# Design review: a minibinder for a Burkholderiales heme NO-binding domain

Target, from a heme NO-binding domain-containing protein of Burkholderiales: MYGLVNRAIEQLVIASKGDIAWERVCLHAGISSDGFIAMCPYDDDITYRLVEAVSVELSITQTQVLEAFGEYWVLYTADEGYGELLDAGGNDLREFLGNLNLMHGRVEGIFTQMKLPRFRVEDIRPGEFLLHYDSERPTLAPMVIGLVRGLAKRFRQTVHVERLLSAGDIAPGHAVFMVIEKSHAQTEEQ

Starting binder, 63 residues: SSSSSRRRRRRRRRRRRARLGARDARLYDAAVQYVDMFLREYFDDDEEFDEAVEVIFDFLKER

This is the structural model for those sequences.
Amino acid sequence: MYGLVNRAIEQLVIASKGDIAWERVCLHAGISSDGFIAMCPYDDDITYRLVEAVSVELSITQTQVLEAFGEYWVLYTADEGYGELLDAGGNDLREFLGNLNLMHGRVEGIFTQMKLPRFRVEDIRPGEFLLHYDSERPTLAPMVIGLVRGLAKRFRQTVHVERLLSAGDIAPGHAVFMVIEKSHAQTEEQ
Amino acid sequence: SSSSSRRRRRRRRRRRRARLGARDARLYDAAVQYVDMFLREYFDDDEEFDEAVEVIFDFLKER
Repeated sequence: MYGLVNRAIEQLVIASKGDIAWERVCLHAGISSDGFIAMCPYDDDITYRLVEAVSVELSITQTQVLEAFGEYWVLYTADEGYGELLDAGGNDLREFLGNLNLMHGRVEGIFTQMKLPRFRVEDIRPGEFLLHYDSERPTLAPMVIGLVRGLAKRFRQTVHVERLLSAGDIAPGHAVFMVIEKSHAQTEEQ
Repeated sequence: SSSSSRRRRRRRRRRRRARLGARDARLYDAAVQYVDMFLREYFDDDEEFDEAVEVIFDFLKER
């Protein structure tokens, strides 16, 4: 994995529990806390050891670490000067998710026997859609909810994201998420 | 493929990147990151990885 991935995990821990917690994570994972070079390749084992160590430090599952990482990867990528990827993907959450499908379709056009993850948007009503995630390799499913949350924050959209268990749990590698765009704060002040 | 073959392909990616302007280099790096993080398990070798990176890079440049 490239160091940008591991730097995003670092920022997740620091934002959650501070620098001392990050030092404990590094000690548990058996890595130096000297930091990562964004475009330097690192052994994938480093990233897996980090996910396990973060799971212990934050007292959450490795699945929950992957969800939180998906969110922070979006935010961290923007801060590190890679915001052009996010901007090229669209101007709002719904457009971006649709463009992921188009991008994966182009890759599938080259690798004709390959089935990449699908991101199908189904509009329900204004400000509400279902995201249908289909993958033959469900390892990305925990990160999808994090990516949706991170993209929403990046586009300055307030959303509610909920995984629907009844329809999406029938088949492995299929997930359905309800996404509701909240209007500006529905507080008593309004 | 051999370990020396993988090292040659990685060196080729670094040379490819070095010839790009600053914005395109960032888009290329982002394409590499995306493929590495989300799509790596779909590719059996570095040639397929590199080809996927180029497809995504071209897609991003068109936007």

The starting binder met the target mainly through its second and third helices. Helix 2 ran from target Tyr82, Glu84 and Leu85, past target Trp73 and His104, to target Arg137. Helix 3 covered a largely hydrophobic strip formed by target Met103, Val107, Ile110 and Phe111, with target Arg106 at its edge.

All structures and outcomes here were computed, and none was tested by experiment. Each round modified the baseline, meaning the best design so far, and only improvements were carried forward. Target residues are labelled as such; all others belong to the binder.

## 1. Arg26→Leu + Phe43→Tyr + Arg63→Gln

With these changes, the modelled complex seemed far more loosely bound. In the baseline, Arg26 formed a salt bridge with target Glu84, Phe43 lay against target Val107, Phe111 and Met114, and Arg63 hydrogen-bonded to the backbone of target Ala88. Leucine cannot form that salt bridge, and tyrosine would bring a hydroxyl to a greasy patch. The variant could not be placed reliably, however, so both explanations remained conjecture.

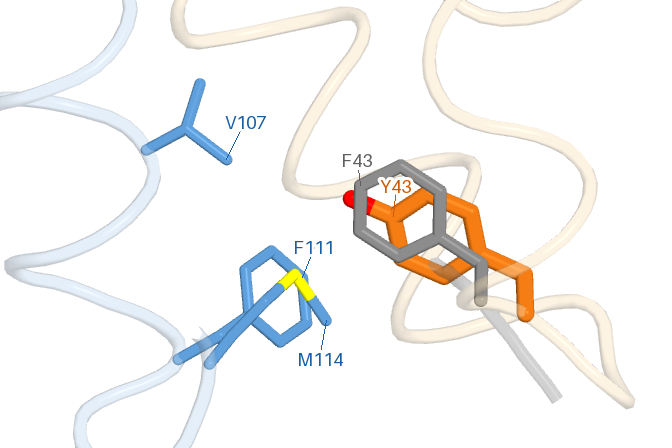
Phe43→Tyr overlaid on the baseline pose, with the old side chain in gray, the new one in orange, and target Val107, Phe111 and Met114 in blue. In every panel, a dashed line is a polar contact in that particular model; a bond that most other predictions lack is treated as absent in the text.

## 2. Asp36→Ala + Phe43→Trp + Glu62→Trp

This variant was predicted to bind the target worse. It removed the side chains that had hydrogen-bonded to the backbone of target Tyr2 (Asp36) and paired with target Arg106 (Glu62), and it enlarged the ring at position 43. Lost polar contacts or crowding could have been responsible, but no trustworthy pose emerged to distinguish them.

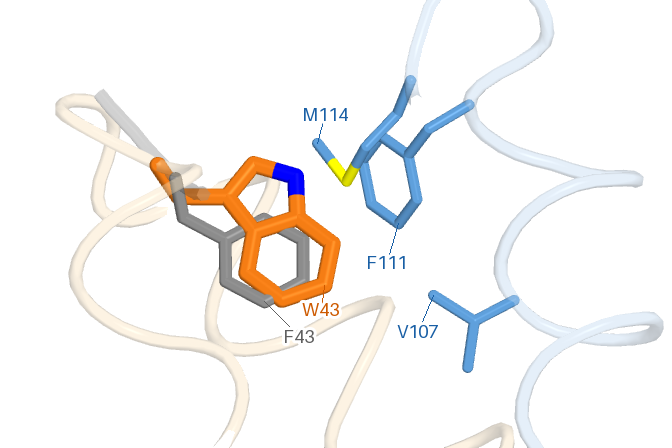
Phe43→Trp overlaid on the baseline pose, beside target Val107, Phe111 and Met114.

## 3. Glu41→Trp + Glu51→Gln + Leu60→Trp

This form of the binder was expected to grip the target about as tightly. Trp60 reached target Met103 as well as Leu85, and Gln51 stayed against target Phe111. Trp41 touched target Leu140 but gave up the hydrogen bonds to target Arg137 and Thr139. Added packing and lost polar contacts may have cancelled out.

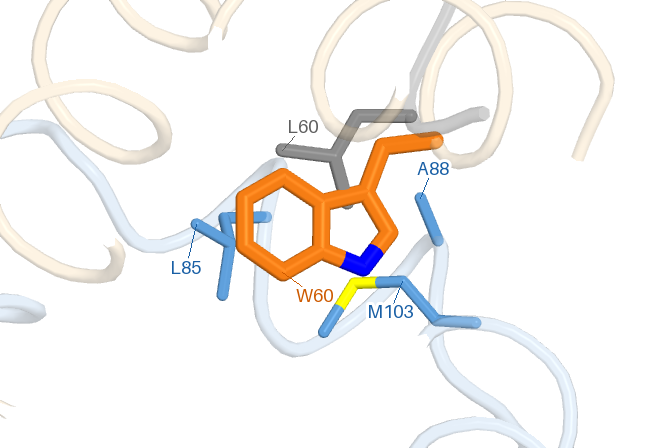
Leu60→Trp with target Leu85, Ala88 and Met103.

## 4. Gln33→Ala

Predicted affinity for Gln33→Ala was essentially unaltered. Gln33, on helix 2, had rested against target Tyr2, Leu4 and Met39, whereas alanine only grazed target Leu4. The glutamine's contacts apparently brought little net benefit.

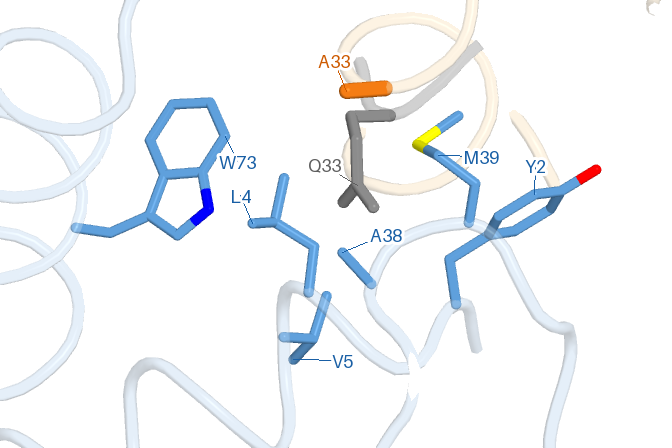
Gln33→Ala with nearby target residues including Tyr2, Leu4, Met39 and Trp73.

## 5. Arg26→Thr + Gln33→Val + Met37→Tyr

These changes amounted to a neutral step for modelled binding. Thr26 kept contact with target Tyr82 but lost the salt bridge to target Glu84 and the hydrogen bond to target Gly81. Val33 picked up target Trp73, and Tyr37 added target Val5. Either Arg26's polar contacts mattered little or the new packing made up for them.

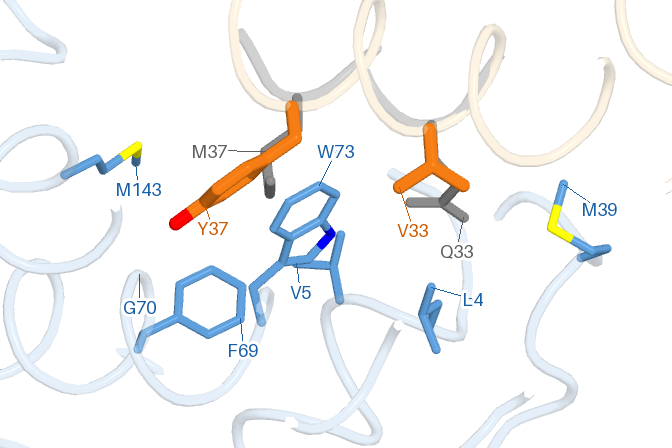
Met37→Tyr + Gln33→Val among target Leu4, Val5, Met39, Phe69, Trp73 and Met143.

## 6. Gln33→Tyr

The computed verdict on Gln33→Tyr was a probable gain in affinity. Tyrosine left target Tyr2 and Met39 and settled among target Leu4, Trp73, Thr77, Tyr82 and Leu85, hydrogen-bonding to that tryptophan and threonine. A ring tipped with a hydroxyl plausibly suited this hydrophobic pocket with polar groups in its wall. Elsewhere, Glu41 gained a salt bridge to target Arg137, while Asp36 lost its hydrogen bond to target Tyr2. This design became the baseline.

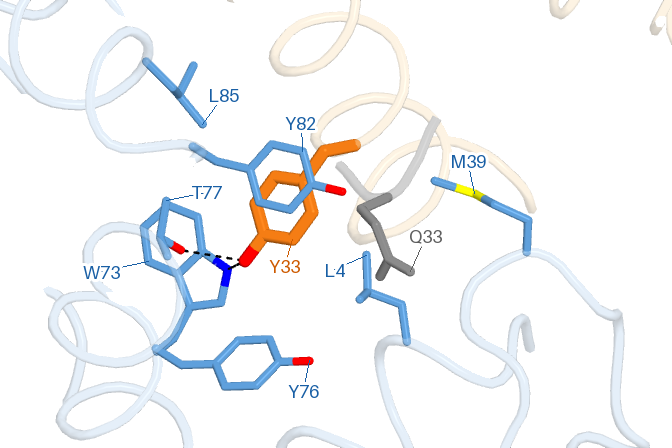
Gln33→Tyr among target Leu4, Trp73, Thr77, Tyr82 and Leu85.

## 7. Leu27→Ile + Arg40→Lys + Glu41→Ser

With these changes, the predicted complex seemed about as tightly bound. Ile27 lost touch with target Glu84, and position 40 remained peripheral. Ser41 replaced the salt bridge to target Arg137 with a hydrogen bond, suggesting that a neutral polar partner could serve there.

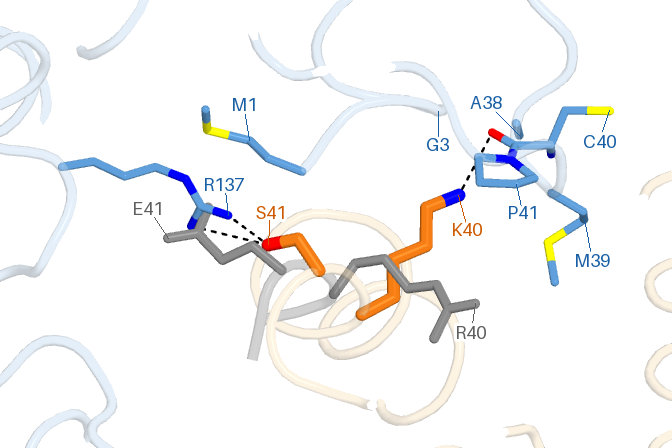
Glu41→Ser + Arg40→Lys near target Met1, Met39, Cys40, Pro41 and Arg137.

## 8. Tyr33→Met + Tyr34→Ser + Glu41→Leu

This variant was computed to bind far worse, and its pose shifted. Of Tyr33's partners, Met33 retained only target Leu85. Tyr34 had sat against target Leu85, Leu100 and Met103 and hydrogen-bonded to target His104; serine scarcely reached that surface. Leu41 could not pair with target Arg137. Removing neighbouring aromatic rings probably hollowed out the interface, though no single change could be blamed.

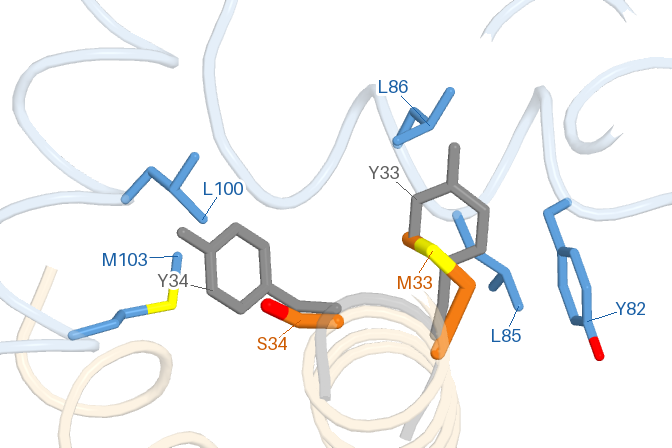
Tyr33→Met + Tyr34→Ser, with the old binder overlaid on the new pose, near target Tyr82, Leu85, Leu100 and Met103.

## 9. Arg63→Gln

The Arg63→Gln form was predicted to grip less tightly. The terminal arginine had leaned on target Ala88, although it also lay near the like charge of target Arg106. Glutamine removed that repulsion but only brushed target Ala88 and Asn99. Farther away, Tyr33 lost target Leu4 and Trp73. The cost may have come from this wider rearrangement, which the local contacts did not explain.

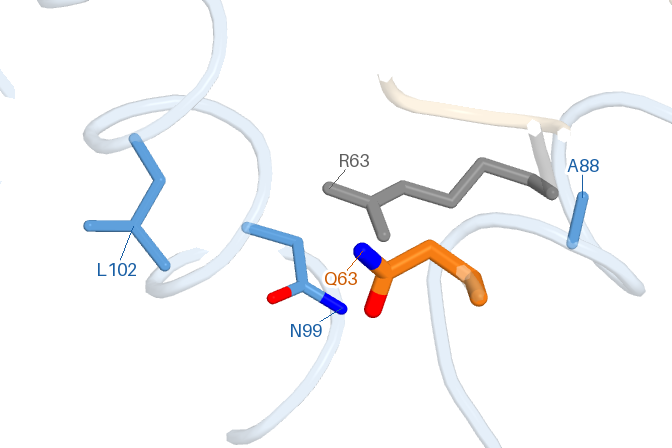
Arg63→Gln beside target Ala88, Asn99 and Leu102.

## 10. Glu48→Arg + Ile56→Leu + Asp58→Met

Modelled affinity for this set of helix 3 changes was severely compromised. Arg48 still touched target Phe111, Leu56 kept target Met103 but lost target Val107, and Met58 gave up a marginal contact with target Arg106. A poorer fit at position 56 may have contributed, as may making an arginine-rich binder more positive. The modest shifts in contact did not account for so large a drop.

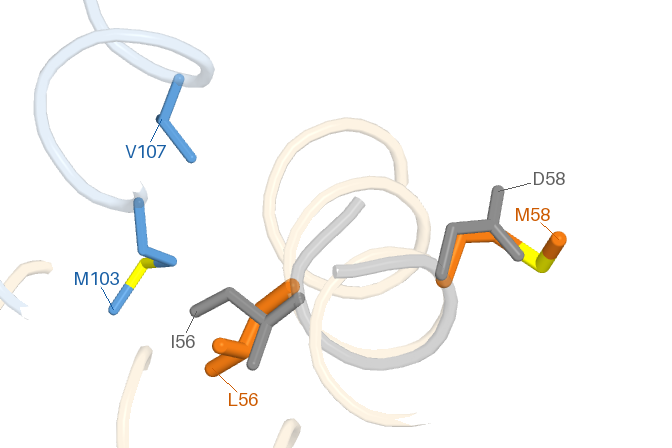
Ile56→Leu + Asp58→Met with target Met103 and Val107.

## 11. Tyr33→Arg

Tyr33→Arg was a downgrade to predicted binding. Arginine abandoned the tyrosine's pocket for target Glu80 and Gly81, forming a salt bridge and a backbone hydrogen bond with the glutamate. The new charge pair apparently could not repay the lost hydrophobic packing.

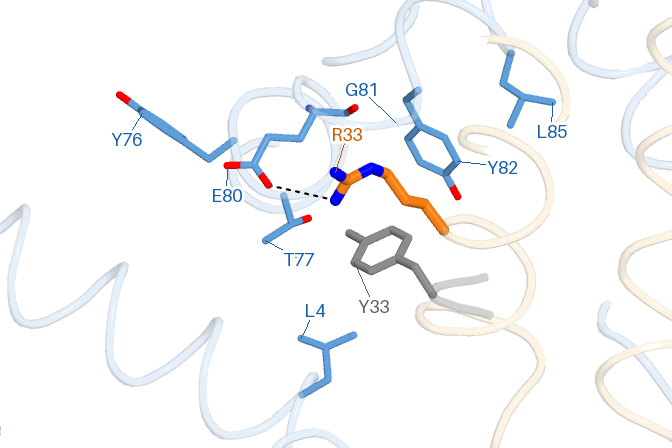
Tyr33→Arg among target Leu4, Thr77, Glu80, Gly81, Tyr82 and Leu85.

## 12. Arg23→Met + Leu27→Ser + Phe38→Glu

The prediction for these changes pointed to a large loss in affinity. Target Glu84 lost both its salt bridge with Arg23 and its contact with Leu27. Phe38 had lain against target Trp73, whereas Glu38 hydrogen-bonded to target Tyr82, and Tyr33 came away from target Leu4 and Trp73. A charge in hydrophobic surroundings may have compounded the losses at target Glu84.

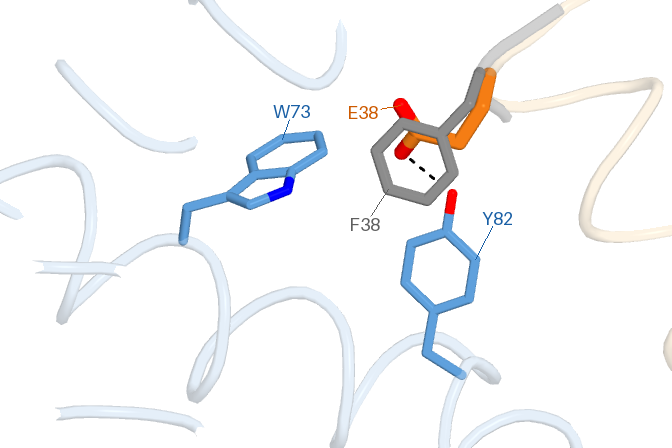
Phe38→Glu, with the old binder overlaid on the new pose, beside target Trp73 and Tyr82.

## 13. Arg6→Met + Phe38→Asn + Phe43→Leu

With these changes, the computed complex seemed more loosely bound. Arg6, on helix 1, had hardly engaged the target. Asn38 exchanged packing against target Trp73 for a hydrogen bond to target Tyr82. In the loop between helices 2 and 3, Leu43 held target Met114 but no longer reached target Phe111. Losing that aromatic pairing was a plausible cause, though it was not tested alone.

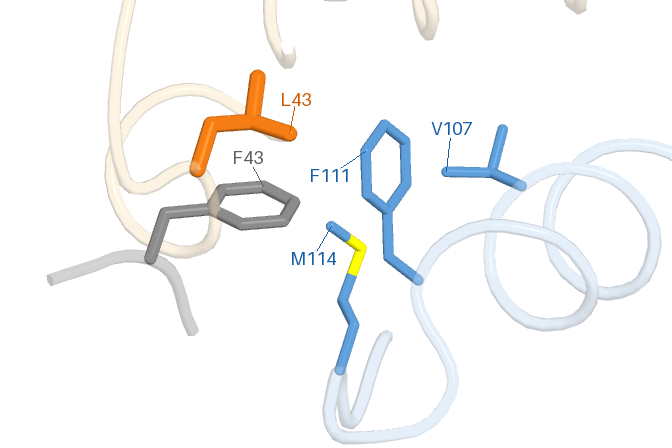
Phe43→Leu beside target Val107, Phe111 and Met114.

## 14. Tyr33→Leu

The Tyr33→Leu variant was expected to bind about as well. Leucine made none of the tyrosine's hydrogen bonds but nestled against target Tyr2, Leu4, Met39 and Tyr82, while Arg13 and Val32 gained contacts with target Tyr2. Those hydrogen bonds thus appeared replaceable. The baseline kept Tyr33.

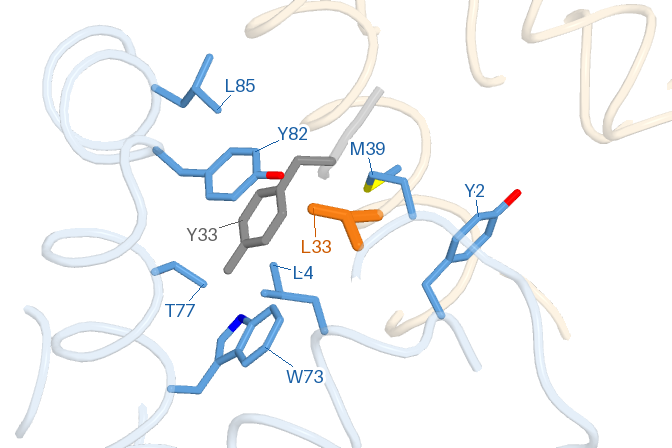
Tyr33→Leu among target Tyr2, Leu4, Met39, Trp73, Thr77 and Tyr82.

## 15. Met37→Phe + Phe38→Asn + Phe49→Met

This form gripped the target more tightly in the prediction. Phe37 kept target Leu4 and traded target Val5 and Trp73 for target Met39. Asn38 hydrogen-bonded to target Trp73, and Met49 made no lasting contact. Tyr33 moved toward target Glu80 and Gly81, and Tyr34 gained target Tyr82, suggesting that helix 2 had reseated. Since Asn38 had also appeared in the weaker design of round 13, the accompanying changes evidently mattered. All three changes entered the baseline.

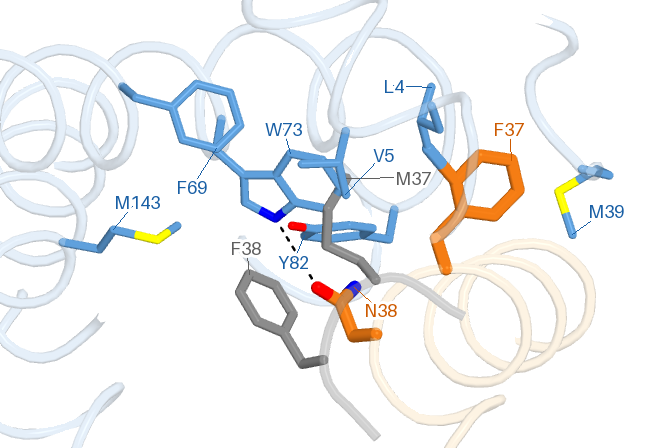
Met37→Phe + Phe38→Asn among target Leu4, Val5, Met39, Trp73 and Tyr82.

## 16. Tyr33→Ala + Asp36→Asn + Leu60→Phe

Computed affinity for this combination improved. Where Leu60 had touched only target Leu85, Phe60 also reached target Ala88, Gly89, Phe96 and Met103. Ala33 stayed against target Gly81 and Tyr82, while Phe37 took over the tyrosine's contacts with target Thr77 and Glu80. Position 36 remained marginal. The gain could have come from fuller packing at position 60, more room for Phe37, or both. All three changes were carried forward.

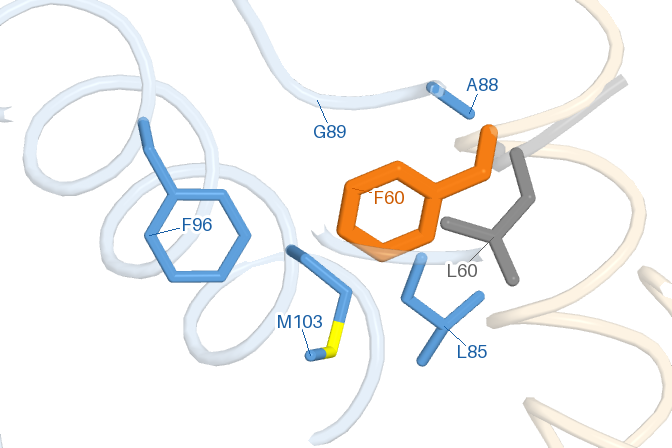
Leu60→Phe among target Leu85, Ala88, Gly89, Phe96 and Met103.

## 17. Asn36→Asp + Asp46→Pro + Glu48→Gln

These changes were roughly neutral for predicted binding. Neither Asp36 nor Pro46 engaged the target consistently, and Gln48 lay against target Phe111 as the glutamate had. Proline was probably tolerated because it sat near the start of helix 3, where it disrupts little backbone hydrogen bonding. The baseline stood.

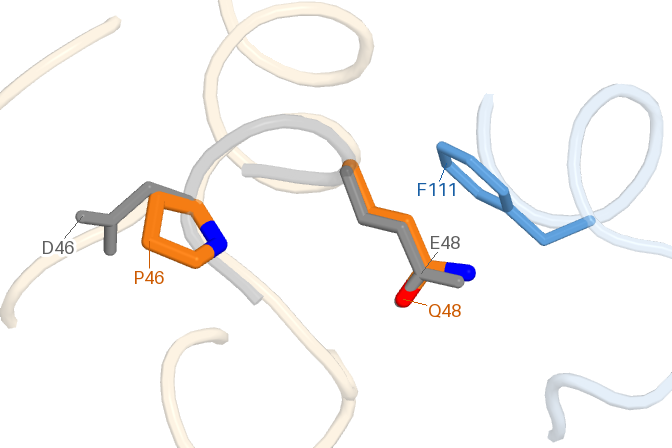
Glu48→Gln + Asp46→Pro with target Phe111.

## 18. Asp44→Glu + Val53→Ala + Phe60→Leu + Arg63→Gln

The modelled result for these changes was a probable gain in affinity, and all were kept. Positions 44 and 53 lay off the interface. Leu60 retained only target Leu85 and Ala88, while Gln63 gave up a hydrogen bond to target Asn99 and removed a positive charge near target Arg106. Asn38 gained a hydrogen bond to target Tyr82. The contacts did not clearly explain the gain: packing at position 60 shrank, and Arg63→Gln alone had hurt on an earlier baseline.

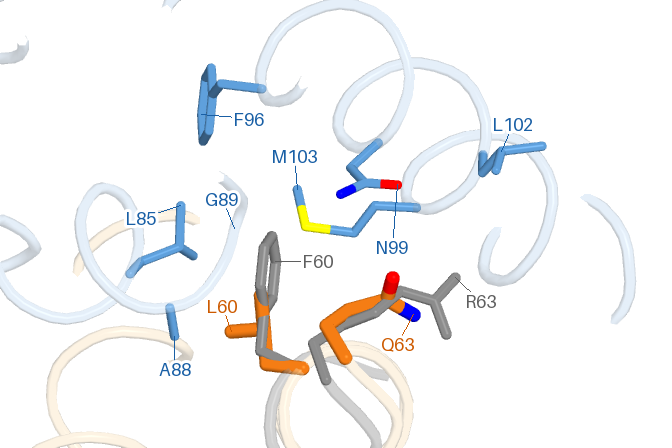
Phe60→Leu + Arg63→Gln near target Leu85, Ala88, Phe96, Asn99 and Met103.

## The best design and what the target wants

Round 18 gave the best design, predicted to bind far better than the start. Its net changes were Gln33→Ala + Asp36→Asn + Met37→Phe + Phe38→Asn + Asp44→Glu + Phe49→Met + Val53→Ala + Arg63→Gln.

Final binder: SSSSSRRRRRRRRRRRRARLGARDARLYDAAVAYVNFNLREYFEDDEEMDEAAEVIFDFLKEQ

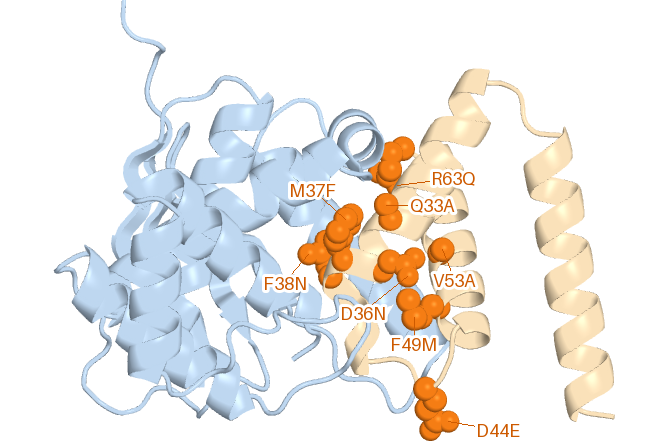
The final complex, with the target in pale blue, the binder in pale orange, and side chains that differ from the start as orange spheres.

On helix 2, the predictions favored hydrophobic packing around target Thr77, Tyr82 and Leu85. Tyrosine or leucine served at position 33, and alanine sufficed once Phe37 covered part of the same surface. Tyr34 lay against target Leu100 and Met103 and hydrogen-bonded to target His104. Alongside Phe37, the neutral amide of Asn38 bonded to target Trp73 and Tyr82. Position 41 faced target Arg137 and accepted glutamate or serine.

In the loop and helix 3, the favored designs kept aromatic Tyr42 and Phe43 against target Met114, with Phe43 also meeting target Phe111. Hydrophobic Val55, Ile56 and Phe59 covered the strip around target Met103 and Val107, leucine or phenylalanine at position 60 met target Leu85, and acidic Glu62 paired with target Arg106. Support for these positions came mainly from persistent contacts, as none was changed alone.

The predictions argued directly against arginine at position 33, and they accepted Gln63 only in a later combination. On the weaker evidence of grouped changes, they also disfavored shrinking Tyr34, placing an acid at position 38, replacing Phe43, and altering Ile56 while making helix 3 more positive.